Side-chain swaps in a nanobody designed against ParE

The target is plasmid stabilization protein ParE from Sphingomonas: MARLRISRLAGGDLDEIRVVGEERFGPAATLRHLGSLGRAFDLLRDQPLAGQARPEYGEGIRSITRRPHRILYRLVHGEVEIVRVIHAARDARLDLTDDE

The starting binder is a nanobody, numbered sequentially along its chain: QVQLQESGGGTVQPGGSLKLSCSAAPELFRRIYAHGWFRQAPGQEREFVAGIKSLGDRTYYADSVKGRFTISRDNAMNAVYLQMNSVKAEDTAVYYCAAQTWSYDVDDPEDYDYWGQGTQVTVSS

Co-folded model of the target and the binder:
């Protein structure tokens, strides 16, 4: 299985998902959704190519969806890097701001 | 600078309870994929005790501690806890907390990037 790491930006995304989710939906529902994201990370370790190629986000970027979020990741020397975890409704606007 | 710090170790009687804590710097804590507790008795290899994956607080236990120990995570305190109940003489060891930011295998110490200094737990009759 591949190694997996969470980038600094993706860590911030997950923290925001937790905070907003707890405010809007409560801690139990938020924990379940974060668990769904965590299981998607487990899948990517086992099947790094399971996600869809997303060259519009940058070279080597792939995605996998766990509604309402999309996980953006890439493979670096056979390891999985979680690059961002974004709300799926914001994909078009994120394309315009990904240049960081 | 210390990234992880254990507390709560000490002496406890067989059948008793003890709670260990592991605190992390806030910036590190939110990037931790999994926390682990490991222990090492004199003359033995370090062994996995319990682990928790940050997303969903999914818990994992060594067979020797299942039903007696509980790992939990507190985001507000940037901390992880190990509640040790029904302790036995064989639980005597130095307990280490550990954290990883790049892997989700919880039971392999080589997958952990950050380690605490250890805290002694002594179960004595």
């Amino acid at each position: 299985m591949a190694r997996l790491r969470i980038s600094r930006l993706a860590g911030g995304d997950l923290d925001e998902i937790r905070v907003v989710g707890e405010e809007r939906f409560g801690p139990a529902a938020t924990l379940r959704h974060l668990g769904s994201l965590g299981r998607a990370f487990d899948l990517l370790r086992d099947q790094p190519l399971a996600g869809q190629a997303r060259p519009e986000y940058g070279e080597g970027i792939r995605s996998i969806t766990r509604r309402p979020h999309r996980i953006l990741y890439r493979l670096v020397h056979g390891e999985v890097e979680i690059v961002r975890v974004i709300h799926a409704a914001r994909d078009a606007r994120l394309d315009l701001t990904d240049d960081e | 600078q210390v990234q992880l710090q254990e507390s709560g170790g000490g002496t406890v009687q067989p059948g008793g309870s003890l709670k260990l804590s592991c605190s992390a710097a806030p910036e590190l804590f939110r990037r931790i994929y999994a926390h682990g507790w490991f222990r090492q008795a004199p003359g033995q290899e370090r062994e996995f005790v319990a682990g928790i994956k940050s997303l969903g607080d999914r818990t994992y236990y060594a067979d020797s501690v299942k039903g007696r120990f509980t790992i939990s995570r507190d985001n507000a305190m940037n901390a992880v806890y190990l509640q040790m109940n029904s302790v036995k003489a064989e639980d005597t060891a130095v307990y280490y907390c550990a954290a990883q930011t790049w892997s989700y295998d919880v039971d392999d110490p080589e997958d952990y990037d950050y380690w605490g200094q250890g805290t002694q737990v002594t179960v004595s009759s």

Every structure and binding outcome described here is a computational prediction, not a measurement.

Q: What is the binding verdict on tyrosine in place of the binder's Arg31 (CDR1), together with arginine in place of Leu55 (CDR2)?

A: Unfavorable: predicted binding is much weaker, so the starting design remains the parent, the best design so far. In the parent, Arg31 rests against the target's Arg8, and Leu55 sits among the target's Leu14, Leu34, Leu37, Gly38 and Phe41. The variant has no reliable pose. A charge in that greasy patch is probably costly, though either swap could be responsible.

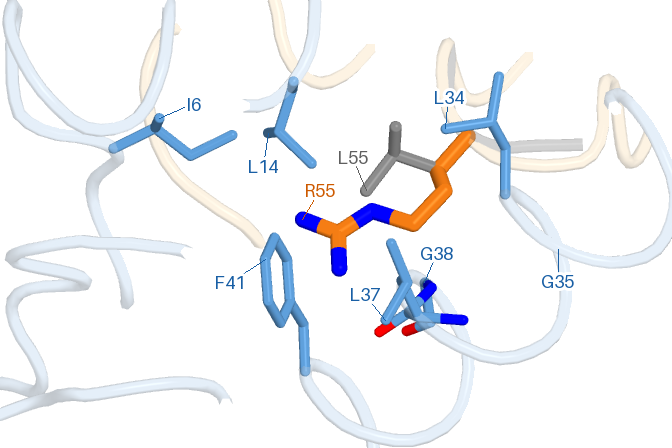
Arginine in place of Leu55, laid onto the parent's pose near the target's Leu14, Leu34 and Phe41, with the old side chain gray, the new one orange and target residues blue. The close-ups each come from a single predicted structure, whose polar contacts are dashed; only those that persist from model to model count as bonds in the text.

Q: Is there any binding benefit from proline in place of the binder's Gly56 (CDR2) and tyrosine in place of Thr101 (CDR3)?

A: None. The pair is a large predicted liability and is dropped. Gly56 grazes the target's Leu31, Leu34 and Gly35, while Thr101 makes a backbone hydrogen bond with the target's Ile6. The variant cannot be placed with confidence. Proline may distort its loop, or tyrosine may crowd the backbone pairing.

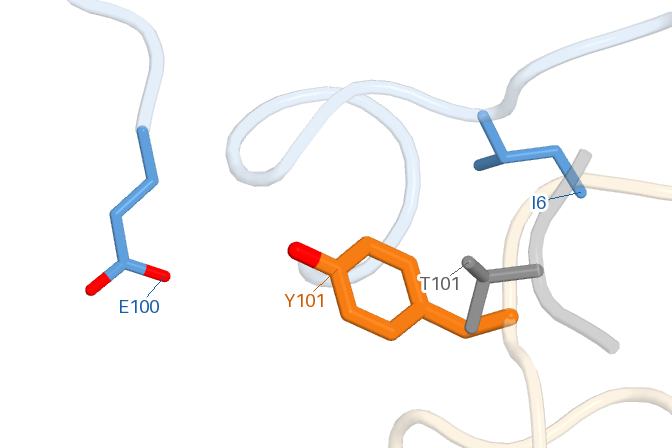
Tyrosine in place of Thr101, with the target's Ile6 and Glu100.

Q: Is aspartate in place of the binder's Gly56, with arginine in place of Asp105 (CDR3), neutral as far as binding goes?

A: No, it is predicted to be highly detrimental, and the parent stands. No dependable pose emerges, but both swaps look chemically awkward. One puts a charge beside the target's Leu31 and Leu34. The other replaces a salt bridge to the target's Arg45 with a likely repulsion.

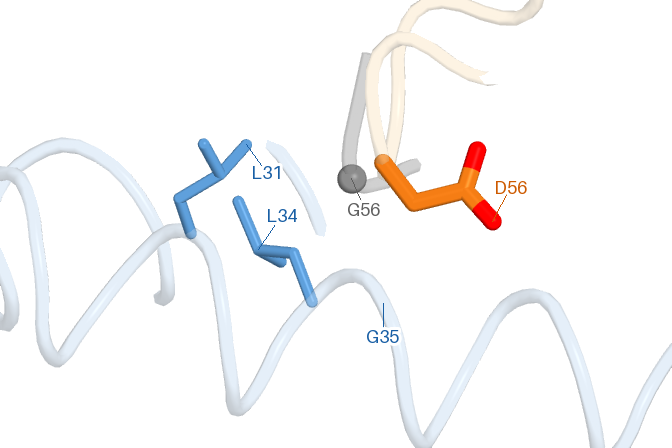
Aspartate in place of Gly56, with the target's Leu31, Leu34 and Gly35.

Q: Is the effect on affinity of lysine in place of the binder's Tyr33 (CDR1) positive, negative or null?

A: Strongly negative in the prediction, so the swap is discarded. Tyr33 lies against the target's Leu4, Ile6 and Phe41, and with lysine the binder finds no convincing pose. These nonpolar neighbors presumably cannot compensate a charged group for the water it loses.

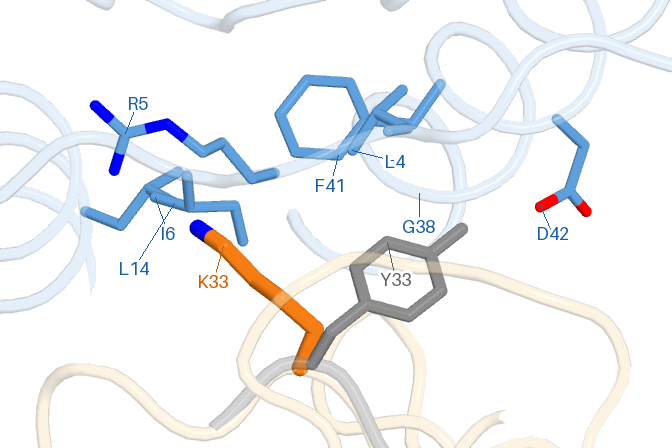
Lysine in place of Tyr33, laid onto the parent's pose near the target's Leu4, Ile6 and Phe41.

Q: Does leucine in place of the binder's Tyr104 (CDR3) hurt binding?

A: No, it is predicted to help, and this variant becomes the parent. Tyrosine touches the target's Phe41, Asp42 and Arg45, whereas leucine keeps only Arg45. The lost contacts do not explain the gain, although the ring may be an awkward fit against this helix.

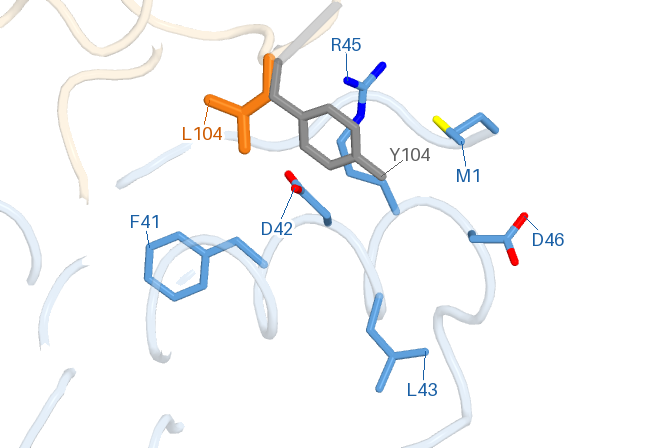
Leucine in place of Tyr104, with the target's Phe41, Asp42 and Arg45.

Q: How does binding fare with alanine in place of the binder's Leu104 and phenylalanine in place of Asp111, both in CDR3?

A: Unfavorably: it is modelled as much weaker, and neither swap is kept. Alanine only brushes the target's Arg45, against which leucine rests. Position 111 makes no steady target contact before or after. The cost could come from thinner packing or from phenylalanine disturbing the loop itself.

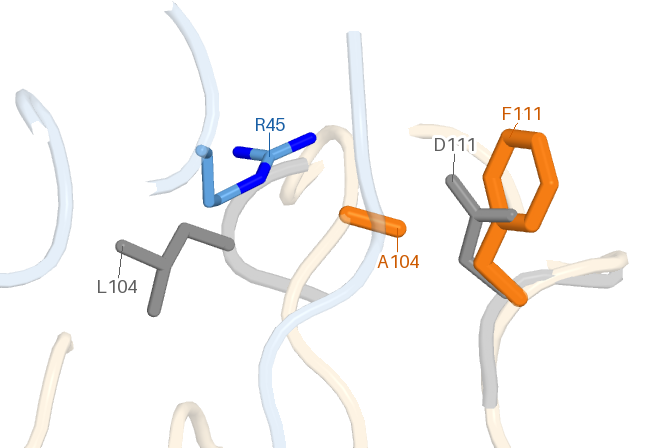
Alanine in place of Leu104 and phenylalanine in place of Asp111, with the parent laid onto the new pose and the target's Arg45 drawn.

Q: Does binding benefit from serine in place of the binder's Ala34 (CDR1) and glycine in place of Leu104?

A: Yes, there is a predicted benefit, and both swaps enter the parent. Position 34 has no lasting contact with the target in either form. At 104, leucine's packing against the target's Arg45 gives way to a hydrogen bond from the binder's backbone to that arginine. Glycine's flexibility may permit this geometry, though serine could also contribute from within the nanobody.

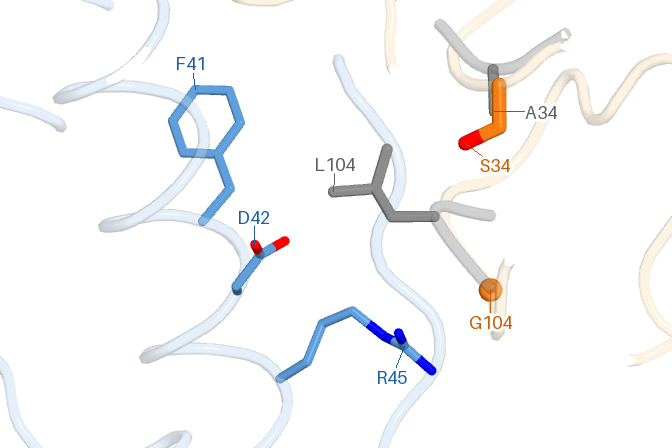
Glycine in place of Leu104 and serine in place of Ala34, with the target's Phe41, Asp42 and Arg45.

Q: Is isoleucine in place of the binder's Leu55, with glutamate in place of Asp111, a neutral change for binding?

A: No, it is computed to be very detrimental, and the parent is unchanged. Isoleucine stays in the hydrophobic patch, losing the target's Leu14 and reaching Ile6 and Leu37. Residue 111 skims the target's Arg3 either way. Elsewhere, the binder's Tyr33 and Trp102 gain contact with the target's Leu4. The target's Arg45 gains a hydrogen bond from the binder's Ser103 but loses its bond to Gly104 and its salt bridge with Asp105. Those losses may matter, but cannot be pinned on either swap.

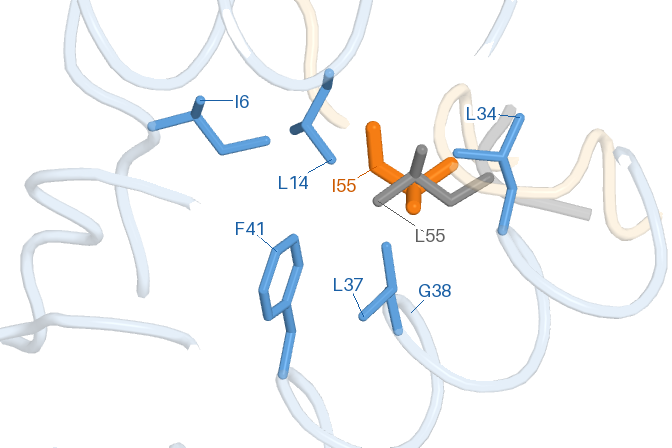
Isoleucine in place of Leu55, with the target's Ile6, Leu14, Leu34, Leu37 and Phe41.

Q: Is arginine in place of the binder's Glu110 (CDR3) positive, negative or null for affinity?

A: Negative, by prediction, so glutamate stays. Glu110 is just within reach of the target's Arg3, while arginine makes no steady contact. So faint a contact explains little, but an acid plausibly suits the neighborhood of a positive residue better.

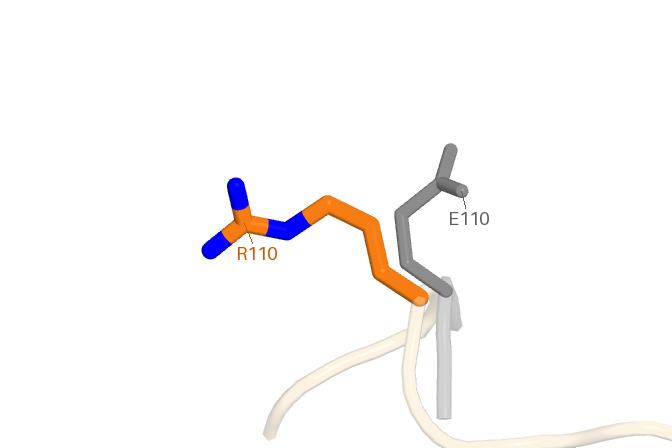
Arginine in place of Glu110, with no target residue close enough to be drawn.

Q: Does leucine in place of the binder's Tyr33 hurt binding?

A: No, it helps in the model, giving a new parent. Both the outgoing tyrosine and the incoming leucine lean on the target's Ile6, so the contacts alone do not account for the gain. Together with the lysine result, it suggests that this site prefers a compact, nonpolar side chain.

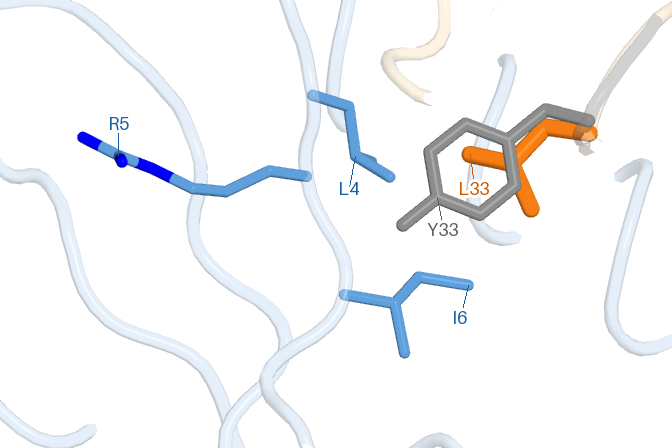
Leucine in place of Tyr33, with the target's Leu4, Arg5 and Ile6.

Q: What is the verdict on methionine in place of the binder's Ser103 (CDR3), with tryptophan in place of Glu110?

A: Unfavorable: much weaker binding is expected, and both swaps are left behind. Ser103 nestles against the target's Leu4, pairs backbones with it and also hydrogen-bonds to the target's Arg45 through its backbone. Glu110 is marginally in touch with the target's Arg3. The variant yields no trustworthy pose. Methionine may be too long for this site, though losing the acid at 110 could also contribute.

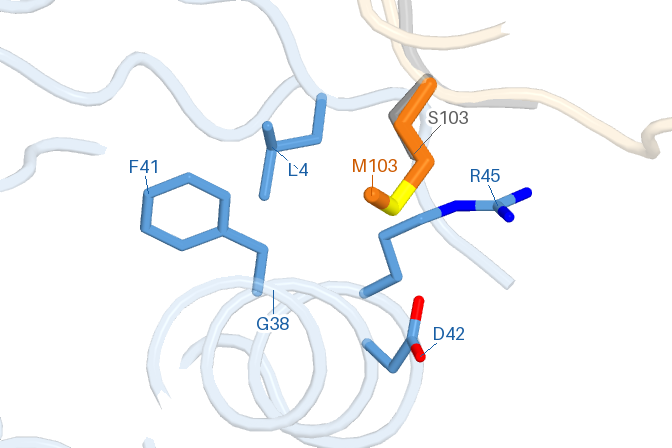
Methionine in place of Ser103, with the target's Leu4, Phe41, Asp42 and Arg45.

Q: Is there any binding benefit from aspartate in place of the binder's Ser103?

A: None. It is a predicted liability, and serine stays. The backbone bonds to the target's Leu4 and Arg45 survive, aspartate adds packing against Arg45, and the binder's Trp102 reaches Leu4. However, the new carboxylate lies close to the target's Asp42, and that repulsion probably outweighs the additions.

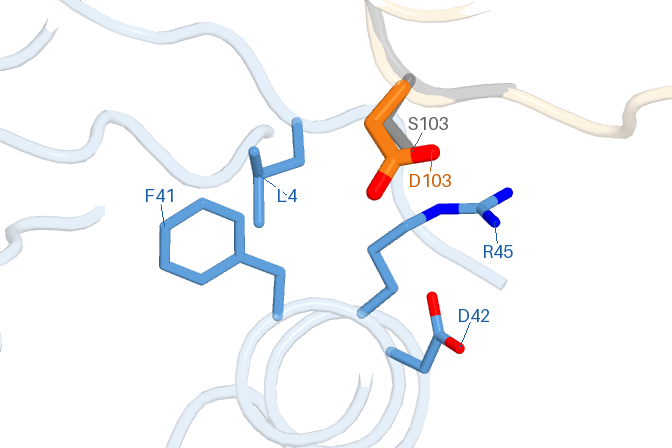
Aspartate in place of Ser103, with the target's Leu4, Phe41, Asp42 and Arg45.

Q: Is arginine in place of the binder's Gly104 neutral for binding?

A: No, the prediction is sharply worse, so glycine remains. The backbone hydrogen bond to the target's Arg45 disappears, and the new side chain lies against the target's Arg3, bringing like charges together. Both effects likely count against it, despite an added contact between the binder's Trp102 and the target's Leu4.

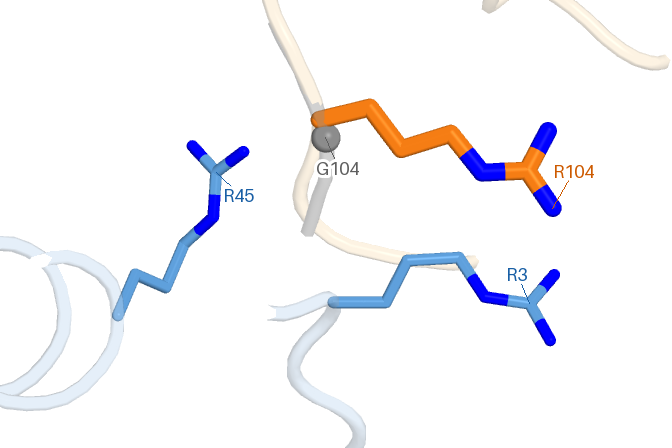
Arginine in place of Gly104, with the target's Arg3 and Arg45.

Q: Is the effect on affinity of isoleucine in place of the binder's Gly104 positive, negative or null?

A: Negative in the model, though less so than arginine, and the parent holds. Isoleucine keeps the backbone bond to the target's Arg45 and touches Arg3. The binder's Leu55 and Trp102 also pick up the target's Leu37 and Leu4, respectively. These contacts do not explain the decline; a branched residue may strain a loop that glycine leaves relaxed.

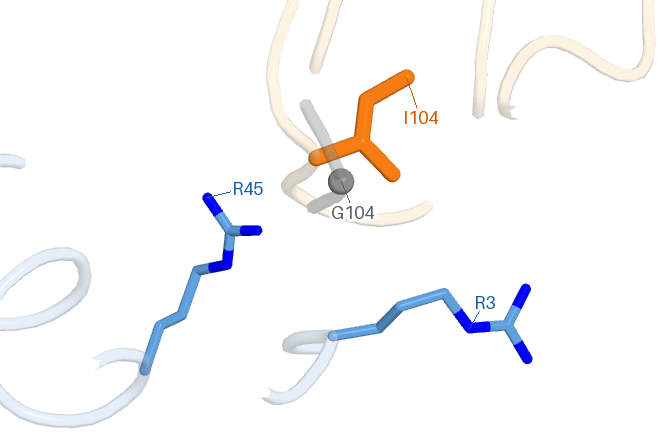
Isoleucine in place of Gly104, with the target's Arg3 and Arg45.

Q: Does tryptophan in place of the binder's Arg30 (CDR1) hurt binding?

A: Yes, it hurts predicted binding and is not kept. Arg30 has no steady contact in this parent, whereas tryptophan lies against the target's Gly11, Asp15 and Arg18. The pose shifts, bringing the binder's Arg31 against the target's Ser7 and Arg8 and near the like-charged Arg5. The binder's Ser103 and Gly104 lose their backbone bonds to the target's Arg45, and its Arg58 leaves the target's Gly38. The ring seems to win local contact at the expense of the wider interface.

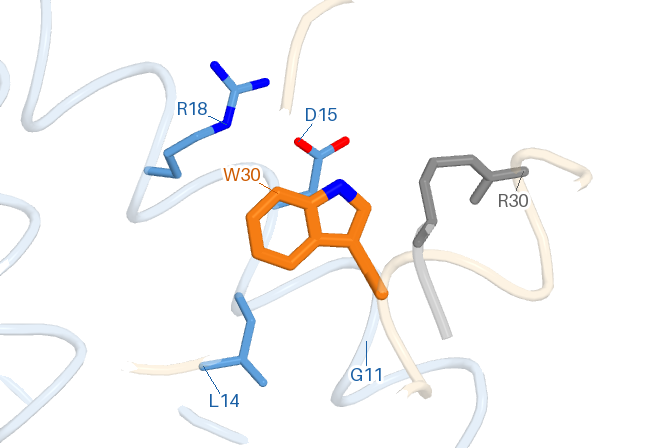
Tryptophan in place of Arg30, with the target's Gly11, Leu14, Asp15 and Arg18.

Q: What is the binding verdict on phenylalanine in place of the binder's Leu55, with methionine in place of Trp102 (CDR3)?

A: Favorable: predicted binding is stronger, and both swaps pass into the parent. Phenylalanine keeps the target's Leu34 and Phe41, gives up Gly38 and adds Ile6 and Leu14. Methionine retains tryptophan's contacts with the target's Arg3, Arg5 and Glu79 and adds Leu4. The ring may fill the hydrophobic patch better, and the flexible chain may fit the strand better, but their shares cannot be separated.

Other contacts rearrange too. The binder's Glu27 forms a salt bridge with the target's Arg8, and its Arg30 settles against the target's Gly11 and Asp15. The binder's Lys53 and Arg58 lose their salt bridges to the target's Asp42, and Arg58 also leaves Gly38.

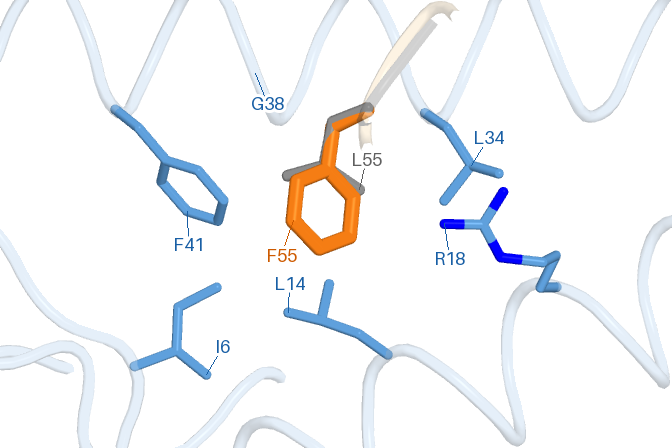
Phenylalanine in place of Leu55, with the target's Ile6, Leu14, Leu34 and Phe41.

Q: Does binding gain anything from serine in place of the binder's Arg30?

A: Nothing. It is a major predicted liability, so arginine stays. In this parent, Arg30 touches the target's Gly11 and forms a salt bridge with Asp15. Serine keeps only Gly11, and the backbone bond from the binder's Ser54 to the target's Arg18 also goes. Since tryptophan fares poorly here too, a long, positive side chain appears to matter more than bulk alone.

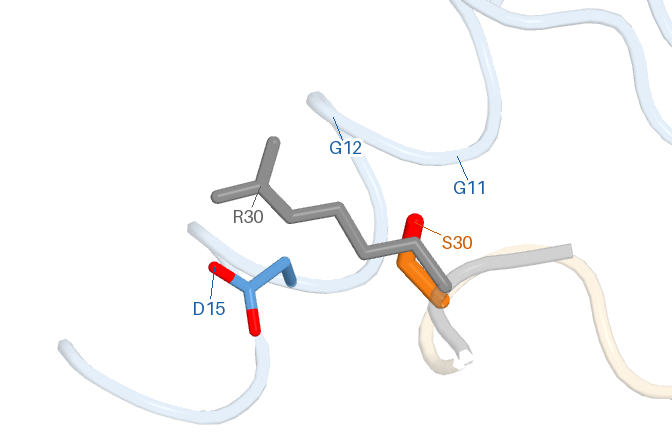
Serine in place of Arg30, with the target's Gly11, Gly12 and Asp15.

Q: Is leucine in place of the binder's Phe55, with threonine in place of Ser103, neutral as far as binding goes?

A: No, it is predicted to be severely detrimental, and the parent is retained. Leucine keeps the target's Leu14, Leu34 and Phe41 but exchanges Ile6 for Gly38. Threonine preserves serine's packing and hydrogen bonds with the target's Leu4 and Arg45. Elsewhere, the binder's Glu27 loses its salt bridge to the target's Arg8, and its Arg31 loses contact with Ile6. The changed contacts point toward position 55, although threonine's extra methyl group cannot be ruled out.

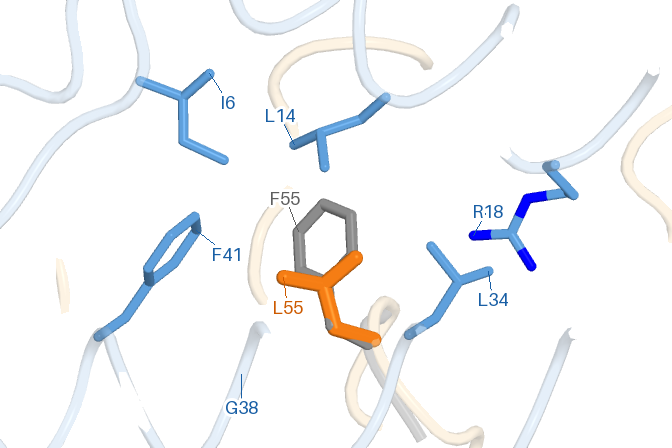
Leucine in place of Phe55, with the target's Ile6, Leu14, Leu34, Gly38 and Phe41.

The best design overall is that last parent, which carries Leu33, Ser34, Phe55, Met102 and Gly104. It is predicted to bind far better than the starting design, with a confidently modelled interface.

Its sequence is: QVQLQESGGGTVQPGGSLKLSCSAAPELFRRILSHGWFRQAPGQEREFVAGIKSFGDRTYYADSVKGRFTISRDNAMNAVYLQMNSVKAEDTAVYYCAAQTMSGDVDDPEDYDYWGQGTQVTVSS

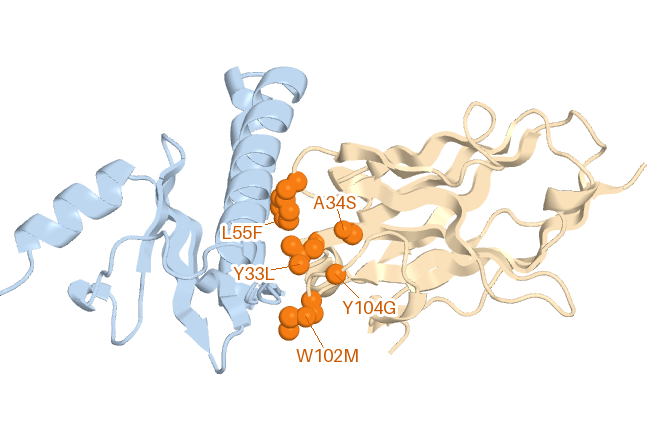
The whole final complex, with the target pale blue, the binder pale orange and the side chains that differ from the start shown as orange spheres.

Against ParE, the predictions favor a nonpolar center. The binder's Phe55 covers the target's Ile6, Leu14, Leu34 and Phe41, and its Leu33 meets the target's Leu4 and Ile6. Alongside, the binder's Met102 lies along the target's Arg3 to Arg5, and a small, uncharged Ser103 pairs with the backbone of the target's Leu4 and hydrogen-bonds to Arg45. Glycine is the preferred residue at binder position 104. Phe55, Met102 and Gly104 each arrive with a second swap, so their individual contributions are less certain than that of Leu33.

Around that center, the predictions favor complementary charge and hydrogen bonding: the binder's Arg30 with the target's Asp15, Glu27 with the target's Arg8, and Ser54 and the framework's Asn75 with the target's Arg18. They disfavor charged side chains facing the hydrophobic patch, an acid at binder position 103 beside the target's Asp42, and arginine at 104 or 110 near the target's Arg3. They also disfavor bulk that adds local contacts while displacing the rest of the interface.